Designing a nanobody against a plant PRELI/MSF1 domain protein

The target is a PRELI/MSF1 domain-containing protein from a flowering plant, a member of a family known for lipid transfer. The site combines a strand near its N-terminus with the neighboring face of a helix.

The target sequence is: MVRAYSQEHTYKHPWERVTSASWRKFADPENKRILSHILEVDTLNHKLDSISGRLYTTRAITIHAPGPWFLRKIIRQDICHCVESTVVDAQSRSMQLSTRNISLEKYIEVEEKIRYDPHPDNPKLWTVCKQETSIRIKPLSALASMAEKIEQKCVDKFQANSAKGREVMERMCKYLEAESRGISA

The starting nanobody is: QVQLVESGGGLVQAGGSLRLSCAASGADFDDLSMTWFRQAPGKEREFVAAVSKNGDTITYLPSVKGRFTISRDNAKNTVYLQMSSLKPEDTAVYYCGGSEDGLWPSSSSYPYWGQGTQVTVSS

A model of the two together, with the target as the first chain:
Amino acid sequence: MVRAYSQEHTYKHPWERVTSASWRKFADPENKRILSHILEVDTLNHKLDSISGRLYTTRAITIHAPGPWFLRKIIRQDICHCVESTVVDAQSRSMQLSTRNISLEKYIEVEEKIRYDPHPDNPKLWTVCKQETSIRIKPLSALASMAEKIEQKCVDKFQANSAKGREVMERMCKYLEAESRGISA
Amino acid sequence: QVQLVESGGGLVQAGGSLRLSCAASGADFDDLSMTWFRQAPGKEREFVAAVSKNGDTITYLPSVKGRFTISRDNAKNTVYLQMSSLKPEDTAVYYCGGSEDGLWPSSSSYPYWGQGTQVTVSS
């Protein structure tokens, strides 16, 4: 089995605010400093299904992700390319994101699924974020003999970057809260 | 100076429930992220669950998600693991750990550990 983890985080903000924050998080200059590992975010497709009201978005994300020193003789790569697919359903108040690497896919598969839903304990005012992350080293790749070590390094990096992402989202939610009340943060 | 003491382990039939407790002593519990790991005979320690210091971020091993719930009571300096729908595969020594640095699924990220409590699930 590969390394996999589920994580939940409670935002004490309404679903509409959290989803707006998720949409805007890459545009803010301070957030760009916090998320310095994200080099480029390009929207590839953006489609509203007028019948269902669902919004489908595909983004290409370019990440600075230098490998550990022991892999640099095998893989000379500082850049990872990922695709993020997003479905927002404003009627059911659900947002789902799926991110997967498209570089190095012959060696490693990293998948992250995130969903934002109204929190069951306080659906009008709170949002729960559920995240599932999986990392798989391909069995016939040159990396297979070091799979556990590589998986652990990837997990550590994903955990650190997840913490930065939550920080950015909390900052954006606070800013949007102040904006809606007519108070500049 | 942080000391962690687990309790609540025992023998239970498959499908049953147990609640593990981990009592912390020391002034720093409010600054600790808390975790549960488990170790079956002949296996390495396996991450089970973690909770942030203020309770707003929780991480689970997928095989226990939906069956186990981690929670904390900072007033009692205690972290809990509520286990339900137990399976024979859950049989292990369960260890409580703590760290100032957040929610890492690696055992090396936690400097503080308890002695463990045995959970045995019979079929």

Residues are numbered sequentially along each chain, without an antibody numbering scheme. Every structure and outcome here is computed, and none is measured.

At the start, the nanobody's CDR2 and adjoining framework run alongside the target's strand, forming backbone hydrogen bonds with Ser6, Glu8, His9 and Thr10. CDR3 meets the target's helix around Gln159. Each step makes a substitution in the nanobody and is compared with the working design, the best so far.

What does S106L do in CDR3? The modelled interaction gets weaker. Ser106 only grazes the target's Gln152 and Asp156, and with leucine the nanobody cannot be placed reliably. A branched, nonpolar group may fit poorly beside these polar residues, so serine stays.

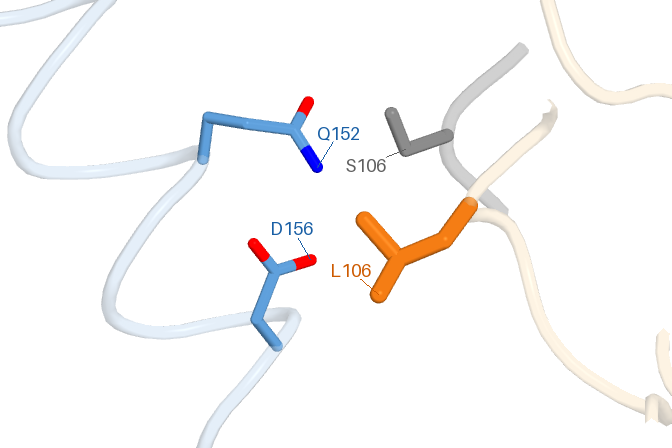
S106L beside the target's Gln152 and Asp156, with the old side chain gray, the new one orange and target residues blue. Only one of the repeated predictions is pictured each time, with dashes for its possible hydrogen bonds; the text counts only contacts that most of the models share.

How does D56E fare in CDR2? It brings a predicted loss and is dropped. Asp56 rests against the target's His9 and hydrogen bonds through the backbone with His9 and Thr10, but lies near the like-charged Glu170. Glutamate keeps that charge on a longer arm, and leaves the pose uncertain.

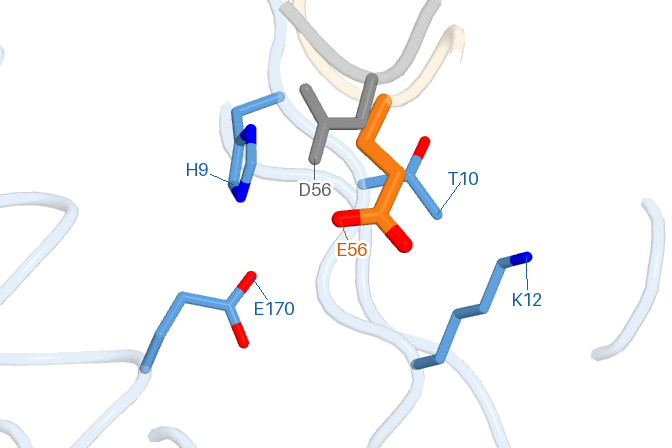
D56E with the target's His9, Thr10, Lys12 and Glu170.

What about T59N, further along CDR2? The modelled interaction gets much weaker. Thr59 both hydrogen bonds to the target's Gln7 and lies against it. Asparagine can also hydrogen bond, yet yields no dependable pose, suggesting that shape matters as well as polarity. Threonine remains.

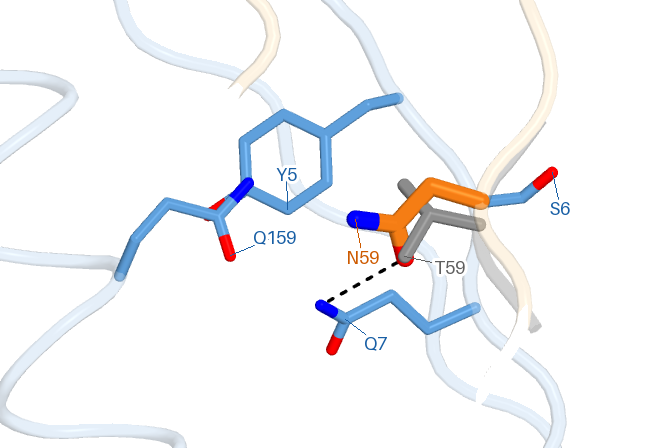
T59N with the target's Tyr5, Ser6, Gln7 and Gln159.

What follows from T57W, also in CDR2? A large predicted loss rules it out. Thr57 touches the target's Gln7 and hydrogen bonds to His9. With tryptophan no convincing complex emerges, perhaps because the ring is too bulky for the space beside the strand.

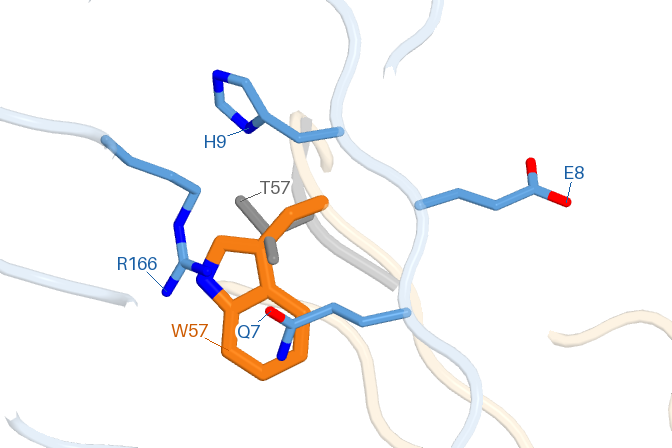
T57W, laid onto the earlier pose, with the target's Gln7, Glu8, His9 and Arg166.

How does P105V play out in CDR3? The modelled interaction gets stronger, and this becomes the working design. Pro105 leans on the target's Gln159, while valine reaches Val155 as well. Its branched side chain probably covers more nonpolar surface on the helix.

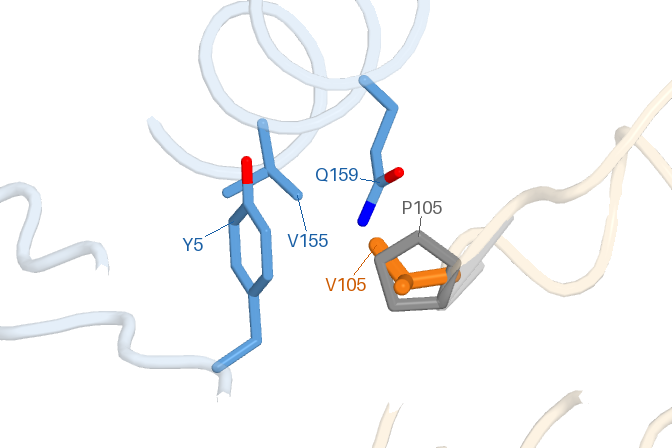
P105V with the target's Tyr5, Val155 and Gln159.

Does I58S make a difference in CDR2? The prediction hardly moves, so isoleucine stays. Both residues make the same backbone hydrogen bond with the target's Glu8, a bond that needs no particular side chain.

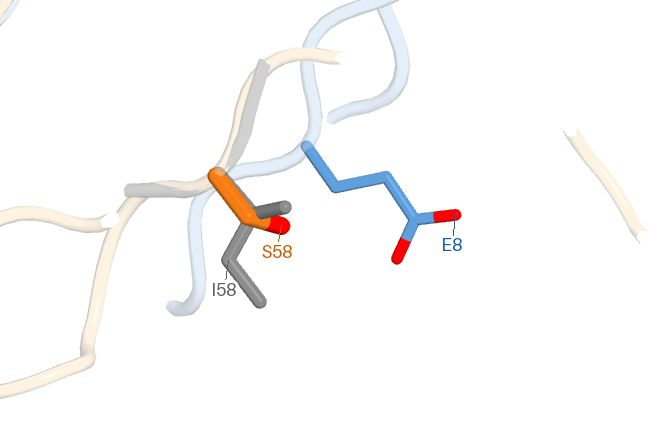
I58S beside the target's Glu8.

What happens with D56T? The predicted loss is large, and aspartate is retained. Threonine removes the negative charge near the target's Glu170 and keeps the backbone bonds, but gives up the close fit against His9. Evidently, removing the charge is not enough.

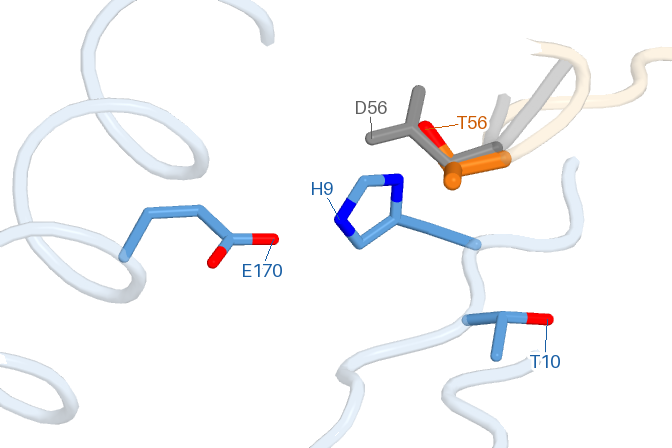
D56T with the target's His9, Thr10 and Glu170.

And D56L? This is a predicted gain, and it joins the working design. Leucine also sheds the charge, keeps the backbone bonds and loses the fit against His9, but it settles against the target's Thr10. That nonpolar contact, which threonine lacks, may account for the difference.

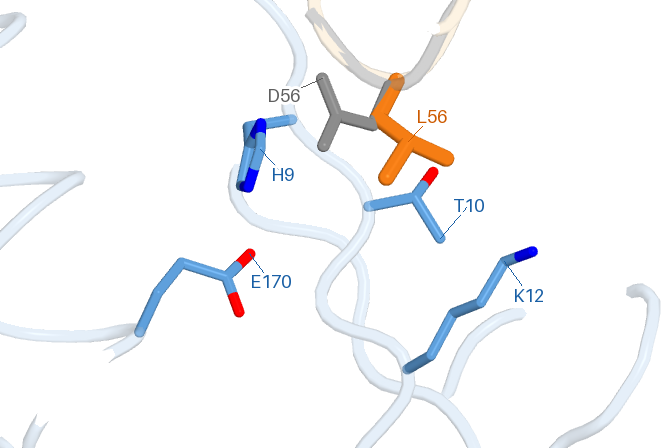
D56L with the target's His9, Thr10, Lys12 and Glu170.

What does I58S do now that Leu56 is present? The modelled interaction is about the same, and isoleucine again stays. The backbone bond to the target's Glu8 persists, and the nanobody's Lys65 gains a salt bridge to Glu8 without evident benefit.

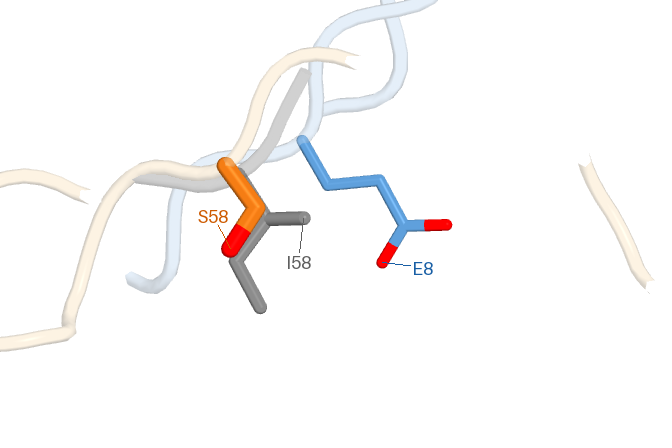
I58S beside the target's Glu8.

What comes of W104V in CDR3? The modelled interaction weakens, so tryptophan is kept. Its broad ring lies across the target's Asp156, Gln159 and Ala160, whereas valine seems too short to hold any lasting contact. The nanobody's Ser106 also loses touch with Gln152.

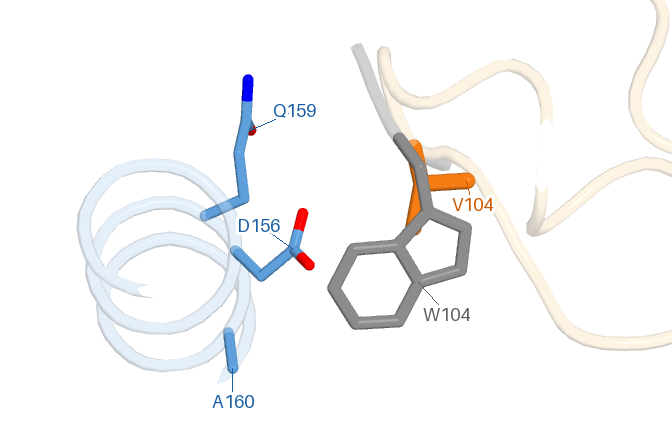
W104V with the target's Asp156, Gln159 and Ala160.

How does L56K compare? It is set aside with a large predicted loss. In place of leucine's backbone bonds and contact with the target's Thr10, there is no reliable pose. A positive charge might seem to suit the target's Glu170, but its Lys12 is also nearby and could repel it.

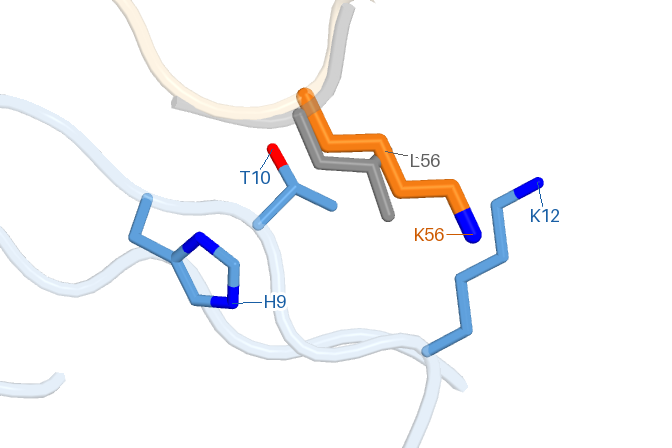
L56K, laid onto the earlier pose, with the target's His9, Thr10 and Lys12.

What is the effect of T59S? The modelled interaction gets weaker, and Thr59 remains. Serine preserves the hydrogen bond to the target's Gln7 but loses the contact threonine now makes with Tyr5, pointing to a role for the methyl group. The nanobody's Ser106 also slips away from Gln152.

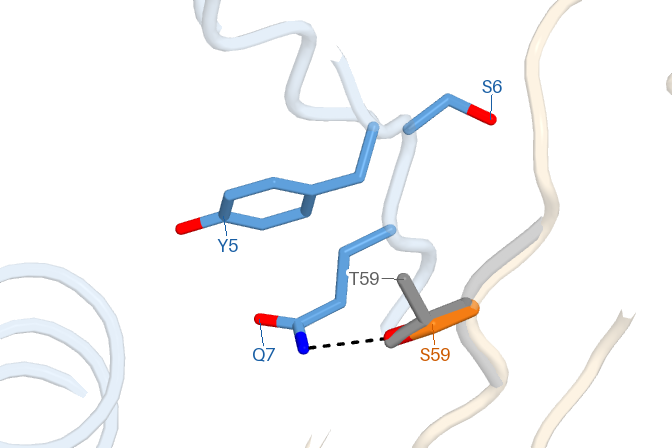
T59S with the target's Tyr5, Ser6 and Gln7.

Where does L56Y lead? It gives a large predicted loss, leaving leucine in place. Tyrosine keeps the backbone bonds and trades the fit against the target's Thr10 for contact and a hydrogen bond with Lys12, while the nanobody's Thr59 gains contact with Gln7. These changes do not readily explain so large a drop.

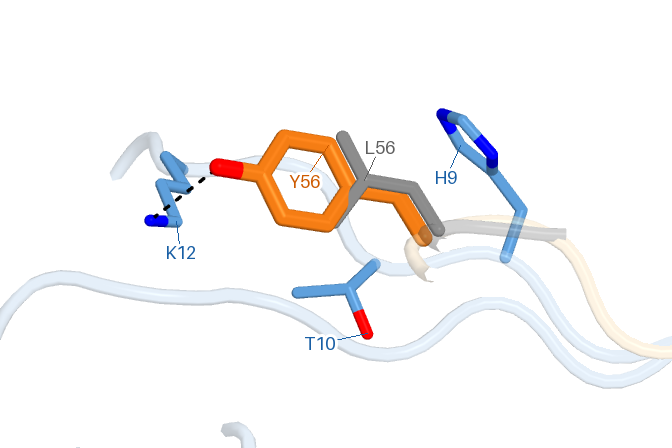
L56Y with the target's His9, Thr10 and Lys12.

What does S109K bring to CDR3? The modelled interaction strengthens, and the working design takes it on. Ser109 only brushes the target's Asp156, while lysine lies against it. Opposite charges plausibly help, although no salt bridge is seen. Elsewhere, the nanobody's Val105 picks up the target's Tyr5, and Ser106 lets go of Gln152.

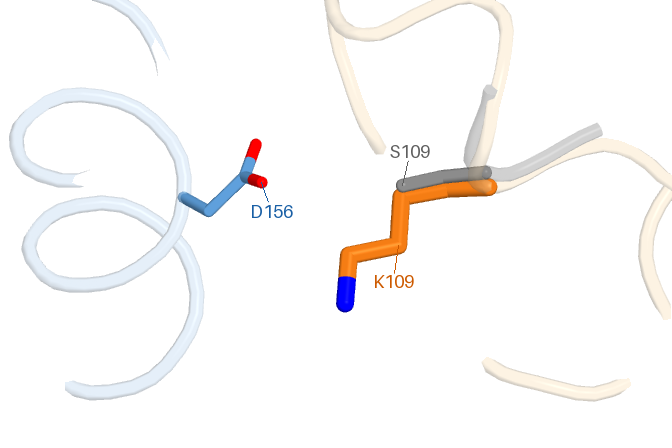
S109K beside the target's Asp156.

How does L56N turn out? The result is a predicted loss, so leucine stays. Asparagine is similar in size and keeps the backbone bonds, but no longer nestles against the target's Thr10. This supports the idea that leucine's nonpolar contact matters.

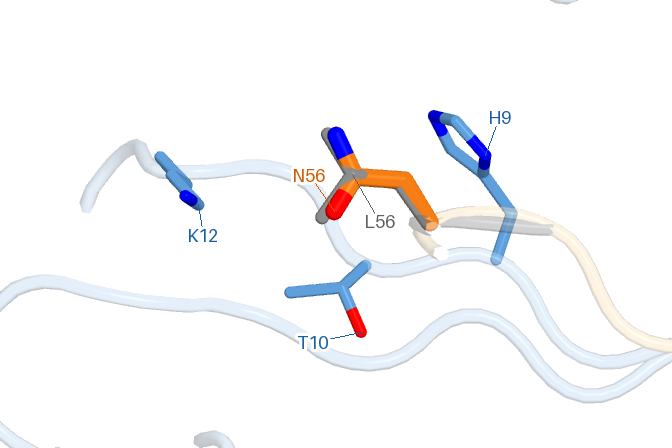
L56N with the target's His9, Thr10 and Lys12.

What changes with S106M? The modelled interaction stays roughly level, and serine is retained. Ser106 now hydrogen bonds to the target's Asp156, and methionine exchanges that bond for contacts with Arg3, Gln152 and Val155, apparently an even trade. Its flexible chain may fit more easily than leucine's, though leucine was tried in an earlier design.

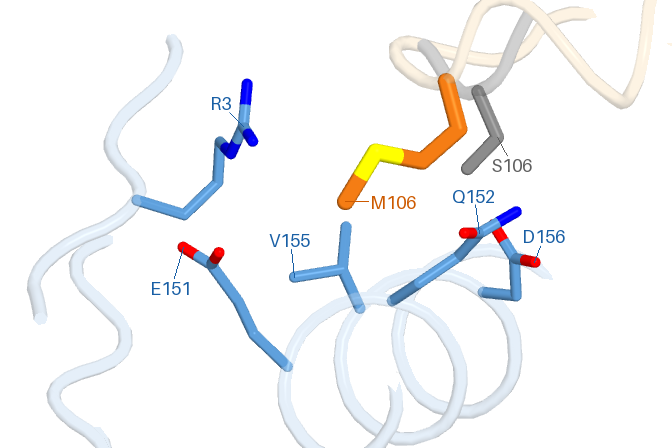
S106M with the target's Arg3, Glu151, Gln152, Val155 and Asp156.

What is the outcome of T59R? The modelled interaction becomes far weaker, and arginine is discarded. Threonine fits against the target's Tyr5 and hydrogen bonds to Gln7, whereas the variant finds no trustworthy pose. A long, charged side chain probably cannot be accommodated here.

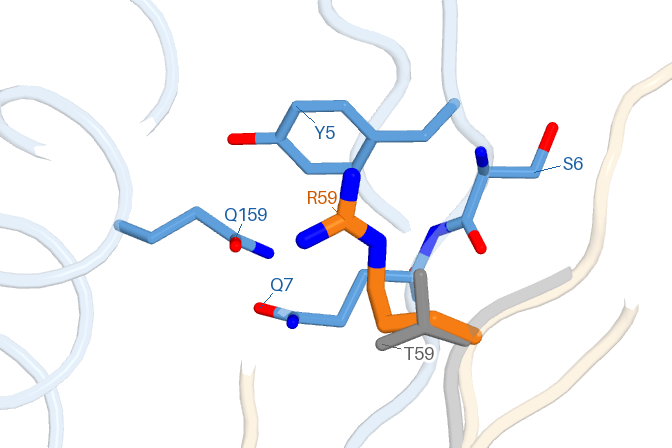
T59R, laid onto the earlier pose, with the target's Tyr5, Ser6, Gln7 and Gln159.

What does T57H do? It causes a large predicted loss and is not kept. Thr57 touches the target's Gln7 and Arg166 and hydrogen bonds to His9, while histidine holds no stable contact. The pose shifts, separating the nanobody's Thr59 from Tyr5 and Gln7, and its Trp104 from Ala160. As with tryptophan, a ring seems to fit badly here.

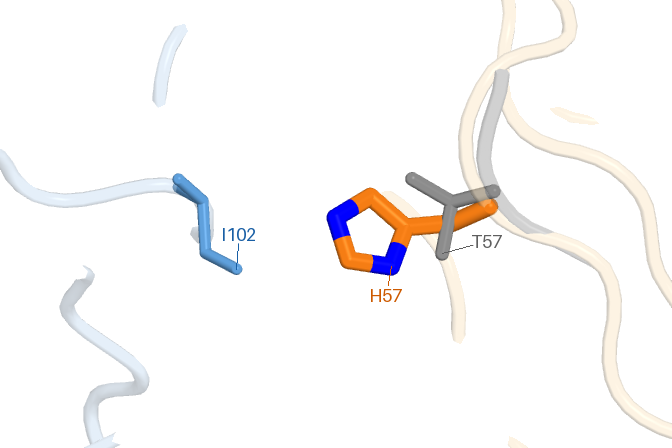
T57H, with the old binder laid onto the new pose, and the target's Ile102.

The best design overall carries D56L+P105V+S109K. Its modelled interaction is far stronger than the starting nanobody's, and its interface is predicted with confidence.

Its sequence is: QVQLVESGGGLVQAGGSLRLSCAASGADFDDLSMTWFRQAPGKEREFVAAVSKNGLTITYLPSVKGRFTISRDNAKNTVYLQMSSLKPEDTAVYYCGGSEDGLWVSSSKYPYWGQGTQVTVSS

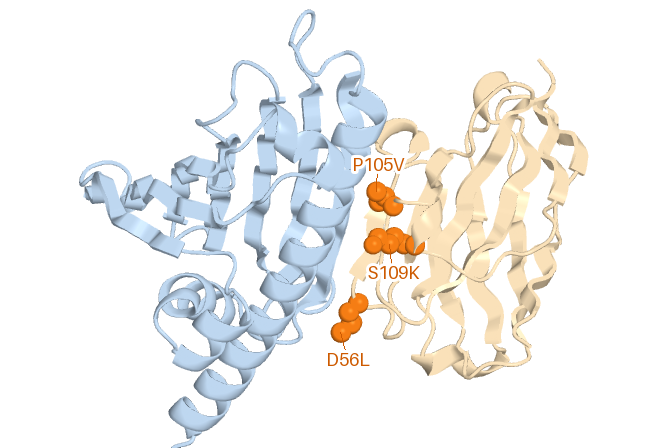
The final complex, with the target pale blue, the nanobody pale orange and side chains that differ from the start as orange spheres.

Along the target's strand, the predictions favor backbone pairing through nanobody positions 56, 58 and 60, supported by closely fitting side chains. Position 56 does best with leucine against the target's Thr10. Positions 57 and 59 favor threonine, whose compact shape combines a hydrogen bond with close contact, while 58 accepts isoleucine or serine. In the framework, Pro62 rests on the target's Ala4 and Tyr5, and Lys65 forms a salt bridge with Glu132, though neither was varied.

On the target's helix, the predictions favor a broad aromatic at nanobody position 104, valine at 105 against Gln159 and the nearby Tyr5, and lysine at 109 beside Asp156. Position 106 tolerates serine or methionine. They argue against charged, polar or aromatic residues at 56, rings at 57, serine, asparagine or arginine at 59, shrinking 104 to valine, and leucine at 106.